Designing a minibinder against HupD

The target is the hydrogenase expression/formation protein HupD from Bradyrhizobium diazoefficiens.

Target sequence: MPTSSQDNRILVLGIGNILWADEGFGVRAVEEFHRRYAVPDNVTILDGGTQGLYLVNYLEEADRLIVFDAIDYGLEPGRLKLVRDDEVPRFTGAKKMSLHQTGFQEVISAADLLGRCPKHLVLIGCQPLDLEDWGGPLTPPVRDQIAPSIDLACQVLAEWGVTVSRRSAPLAESERLLANDIDHANYEMRPA

Starting binder: SDQLKVYAMFMFVRILRIEGIDASKEEQKELAREILERVEKDANNEESALEIVKEIIKEFLQR

In silico complex, binder last:
């Protein structure tokens, strides 16, 4: 079976807003994945704290996609749910959703309407406990799922024929994955 | 251009979500098709592409 870099370009994406407690799960998961694992050249790790429009272009250039996100499916807080391909929610059937819960669905919906979704798609979602604590950290039930969610991502990568290497020591803070310098500005926002 | 189509489609989805516009999956596909056709024909920049998106959503809401 022929393989090429275009047929196996993989994007590992974290989505969410770290300023709103458990809404930061996806970004925190991808940051920790980057810190702990070395990936081959066909894998791109991306903090989706950048604008949604920009993310649509990244999806178009990926053959396979893994997404970490906080998802309110009405499950117990901290419950992980792995959803694949056609089962990954688009915005159909969903009633008006809160602004805190829609980042990835907008991106994938736009890509889908353009006919440019990656061929293989996995959503690793974590049920949040708290989405409203501005400036708050991940809650314990959600925070405890970072490592298991990364384990799931590694299993998916293995299914796709990709082996990642656990680093002997995690990357230093100066080497961490950063979306933009805007994380610091957003973190310092004042209450109205 | 192709970037204008991506921009228009993202803005379409964003407006539907932010404004809470209730459109079925089939309606969204039809609106998307209309947007992409008009953007290809008439849009010269992001501003004109966005105006096309707004016009089509406005027409949909008046049905």
């Amino acid at each position: 079976m022929p393989t090429s870099s275009q047929d196996n370009r993989i994007l590992v994406l974290g989505i969410g807003n770290i300023l709103w407690a458990d809404e930061g799960f996806g970004v925190r998961a991808v940051e920790e994945f980057h810190r702990r694992y070395a990936v081959p050249d066909n894998v791109t790790i991306l903090d989706g704290g950048t604008q949604g429009l920009y993310l649509v272009n990244y999806l178009e250039e990926a053959d396979r996609l893994i997404v970490f996100d906080a998802i309110d499916y009405g499950l117990e807080p901290g419950r992980l749910k792995l959803v694949r391909d056609d089962e990954v929610p688009r915005f159909t059937g969903a009633k008006k959703m809160s602004l805190h819960q829609t980042g990835f669905q907008e991106v994938i919906s736009a890509a889908d309407l353009l006919g440019r979704c990656p061929k293989h798609l996995v959503l690793i979602g974590c049920q949040p406990l708290d989405l409203e604590d501005w400036g708050g950290p991940l809650t314990p039930p959600v925070r405890d799922q970072i490592a298991p969610s990364i384990d799931l991502a590694c299993q998916v990568l293995a299914e796709w024929g990709v082996t990642v290497s656990r680093r002997s020591a995690p990357l230093a803070e100066s080497e961490r994955l950063l979306a933009n310098d805007i994380d610091h500005a957003n973190y310092e926002m004042r209450p109205a | 251009s192709d970037q204008l189509k991506v921009y228009a489609m993202f803005m379409f989805v964003r407006i539907l979500r932010i404004e809470g516009i209730d459109a079925s999956k089939e309606e969204q596909k039809e609106l998307a098709r209309e947007i992409l056709e008009r953007v290809e024909k008439d849009a010269n920049n992001e501003e004109s592409a966005l105006e096309i998106v707004k016009e089509i959503i406005k027409e949909f809401l008046q049905r």

All structures and binding outcomes here are computer predictions, not measurements.

Problem: What does the swap V6Q, in the binder's first helix, do to the starting design?

Solution: The candidate comes out behind in the prediction and is dropped. Valine rests against target V56, whereas the glutamine version cannot be placed reliably. A longer, polar side chain probably suits this hydrophobic spot poorly.

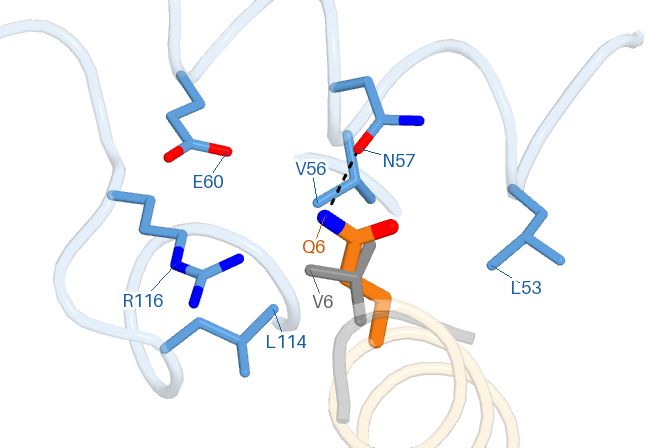
V6Q, with the old side chain in gray, the new one in orange and target residues, including V56 and L114, in blue. Each close-up shows one of several predicted models, with close polar atoms joined by dashes; the discussion ignores those that don't recur across predictions.

Problem: How does Y7K, one position along, fare?

Solution: It falls behind in the prediction, so tyrosine stays. Both side chains lie against target L53. Elsewhere, binder R14 and R17 gain hydrogen bonds to the target backbone, while binder V13 loses target F91. Lysine may cover a leucine less well than a ring does, but these mixed changes leave the cause unclear.

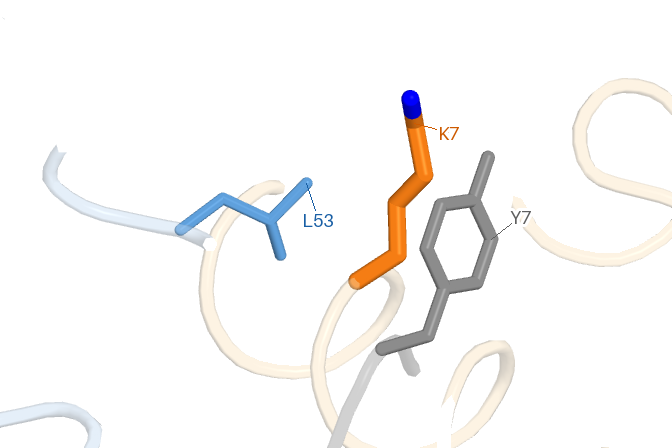
Y7K beside target L53.

Problem: What follows from R17Y in the first helix?

Solution: The prediction is about level, and the swap is not kept. Arginine touches target T102 and forms a salt bridge with target E106. Tyrosine instead meets the target's F91 and M97, and hydrogen bonds to its S109 and the backbone of R90 and F91. Binder D22 also gains a salt bridge to target K95. One set of interactions seems to compensate for the other.

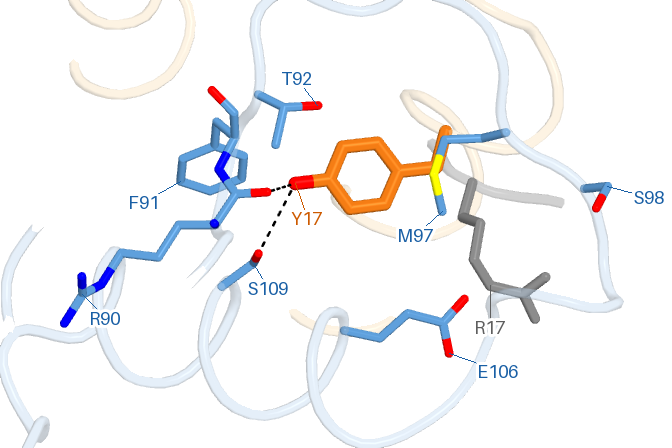
R17Y among target residues including R90, F91, M97, E106 and S109.

Problem: How does K5R+M9I+L36I, spanning the first two helices, compare?

Solution: This candidate comes out slightly ahead in the prediction and becomes the working design. Binder I9 keeps methionine's contacts with target A110, L113 and L114, perhaps covering that hydrophobic patch with less flexibility to lose. Binder R5 sits near the like charge of target R116, and I36 only grazes target L114, which leucine pressed against. The contacts show no obvious gain, and no single swap can take the credit.

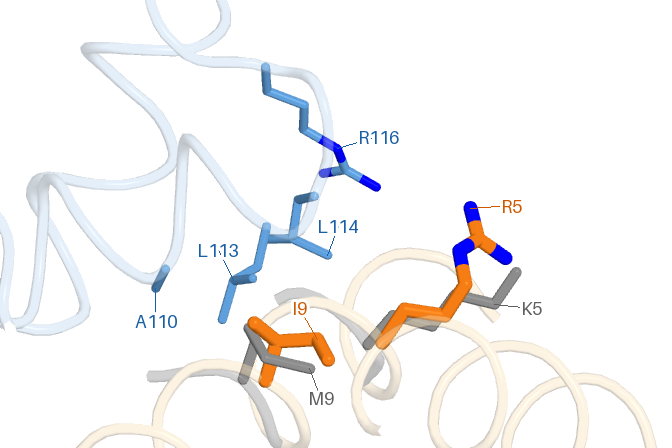
M9I and K5R with target A110, L113, L114 and R116.

Problem: Where does R17N+Q28Y+A32I, in the same two helices, land?

Solution: It lands behind the working design in the prediction and is set aside. Binder N17 still touches target F91 but lacks arginine's salt bridge to target E106. Binder Y28 loses glutamine's faint contacts, while I32 meets target L113 as alanine did. The binder also shifts, and its F12 and V13 lose target L113 and S109, respectively. Lost charge pairing or added bulk could contribute, but their effects cannot be separated.

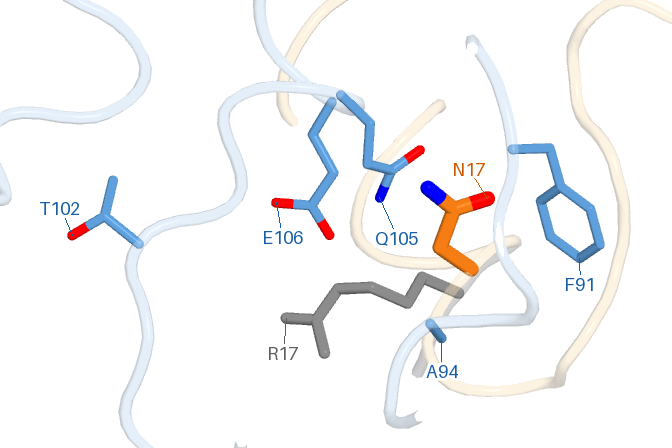
R17N with target residues including F91, T102 and E106.

Problem: What happens with L16Y+R17Y+I36M, also in the first and second helices?

Solution: The prediction hardly moves, and the working design stands. Binder Y16 lies against target F91 as leucine did, and M36 restores fuller contact with target L114. Binder Y17 again trades the salt bridge for contact with target M97 and hydrogen bonds to target S109 and the R90 backbone. The exchange appears roughly even.

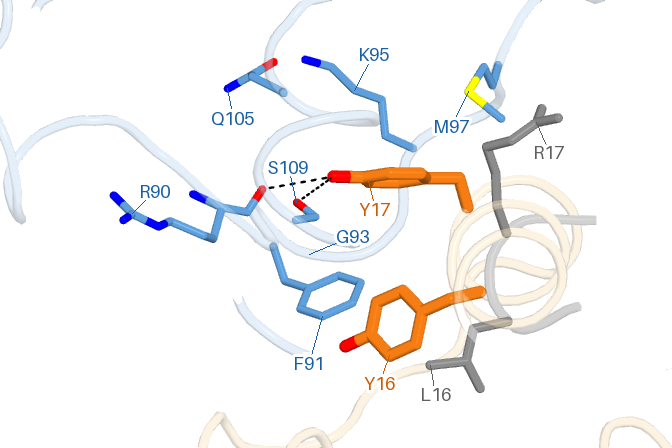
R17Y and L16Y near target R90, F91, M97 and S109.

Problem: What is the effect of V6F+V13R+G20M, in the first helix and the following loop?

Solution: The prediction puts it far behind, and it is discarded. Binder V6 had nestled against target V56 and L114, V13 against target E106, S109 and A110, and G20 had brushed target A94. The candidate has no dependable placement. Large side chains may overfill the valine sites, though no individual swap can be blamed.

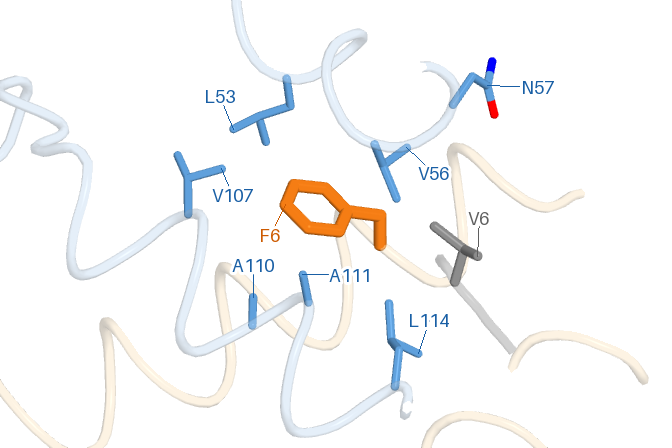
V6F amid target residues including L53, V56, A110 and L114.

Problem: What does the first-helix swap V13H do alone?

Solution: It comes out far behind in the prediction, so valine remains. Valine's fit against target E106, S109 and A110 gives way to an uncertain binding arrangement. Histidine, like arginine in the previous candidate, is larger and more polar, suggesting that this face of the target helix needs a compact, nonpolar partner.

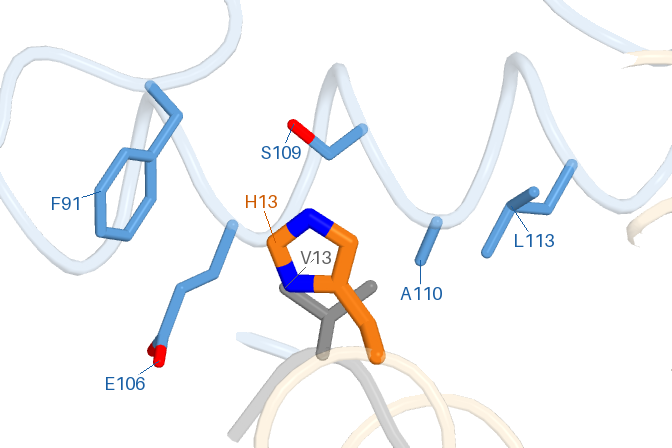
V13H with target F91, E106, S109, A110 and L113.

Problem: How does R5A+F10Y+I18M, all in the first helix, turn out?

Solution: It roughly ties in the prediction and is not carried forward. Binder A5 removes the positive charge near target R116. Binder Y10 keeps phenylalanine's contacts with target G52 and L53 but loses E106, and M18 reaches target L99 where isoleucine had no lasting partner. These changes may be small or may cancel.

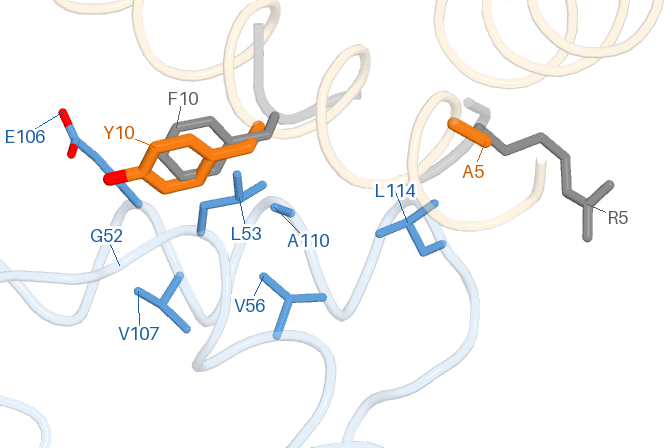
F10Y and R5A with target residues including G52, L53, E106 and L114.

Problem: What comes of A32M in the second helix?

Solution: The candidate ends up behind in the prediction, and alanine is retained. Its methyl group sits against target L113, while methionine leaves the binder without a trustworthy position. There is probably too little room for a long side chain.

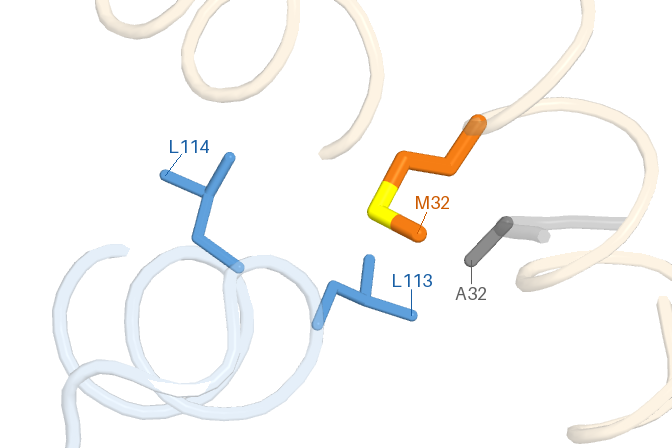
A32M beside target L113 and L114.

Problem: How does K25Y, earlier in that helix, perform?

Solution: It comes out ahead in the prediction and joins the working design. Lysine had no consistent partner, whereas tyrosine lies against target D112 and hydrogen bonds to it. The rigid ring and its hydroxyl plausibly extend the interface to a polar residue bordering the hydrophobic patch.

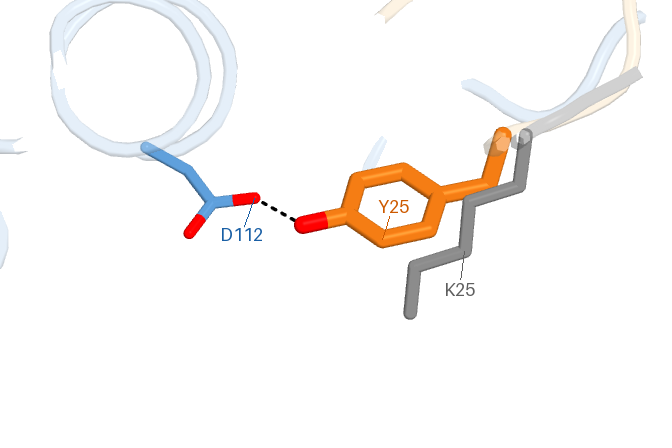
K25Y with target D112.

Problem: What does E19Y, late in the first helix, change?

Solution: The prediction stays about even, and the swap is left out. Glutamate made no lasting contact, and tyrosine only skims target K96, probably too lightly to matter. New contacts elsewhere, including a salt bridge from binder R14 to target E188, bring no clear advantage.

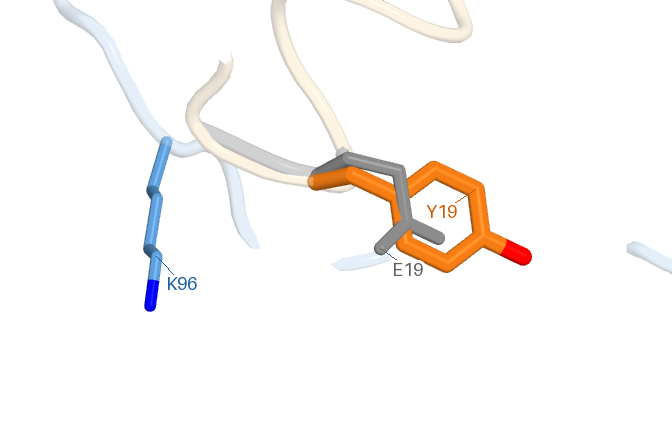
E19Y near target K96.

Problem: What about D22H, in the loop between the first two helices?

Solution: The two designs come out about level in the prediction, so aspartate stays. It rests on target G93, which histidine merely brushes. Binder Y25 loses its close fit against target D112, while binder Y7 and R14 pick up target L53 and P191, respectively, possibly balancing the losses.

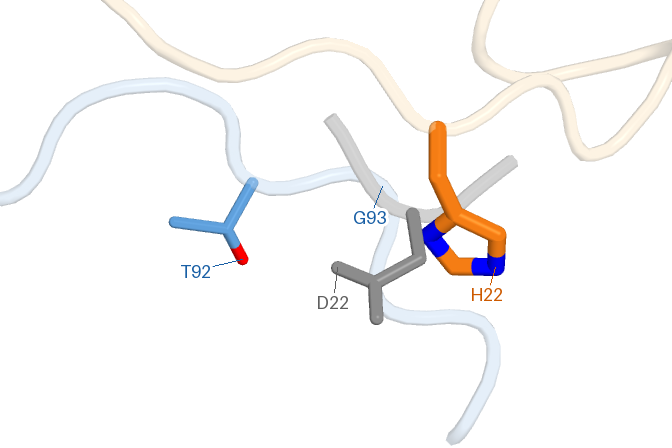
D22H beside target T92 and G93.

Problem: Where does K54R, in the third helix, leave the design?

Solution: It edges slightly ahead in the prediction and is kept. Neither lysine nor arginine holds a contact with the target, so the interface does not explain this small gain.

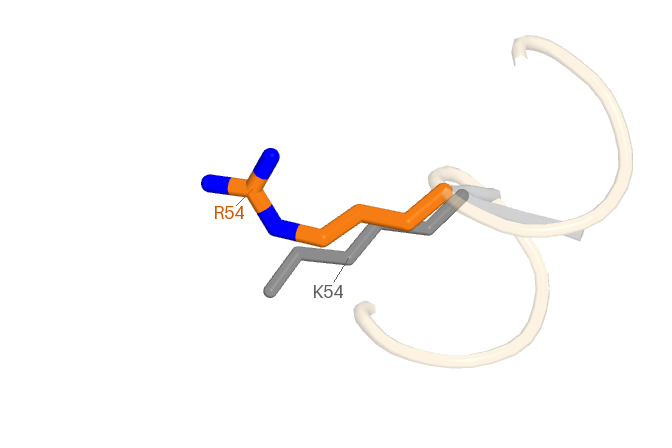
K54R on the binder, with no target residue near enough to draw.

The best design overall carries K5R+M9I+K25Y+L36I+K54R. It comes out far ahead of the start in the prediction, with moderate confidence in its modelled interface.

Final binder: SDQLRVYAIFMFVRILRIEGIDASYEEQKELAREIIERVEKDANNEESALEIVREIIKEFLQR

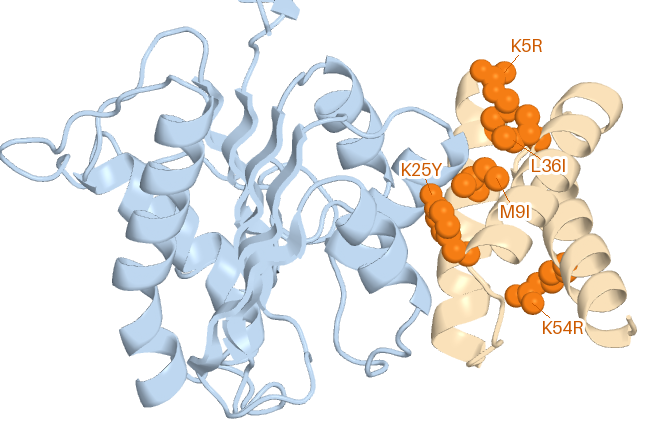
The final complex, with the target in pale blue, the binder in pale orange and side chains that differ from the start as orange spheres.

The predictions favor a binder whose first helix presents a hydrophobic face. That means compact V6 against target V56 and L114, aliphatic I9 against target A110, L113 and L114, and small V13 against target E106, S109 and A110. Aromatic F10 covers target G52 and L53, while binder F12 and the second helix's small A32 meet target L113.

Around this core, the favored design pairs its D2 with target R116, its R14 and R17 with target E106, and its Y25 with target D112, the clearest gain from a single swap. Binder position 17 also tolerates tyrosine. The predictions argue against lysine at binder position 7, a long side chain at 32, and larger, more polar replacements for the valines at 6 and especially 13.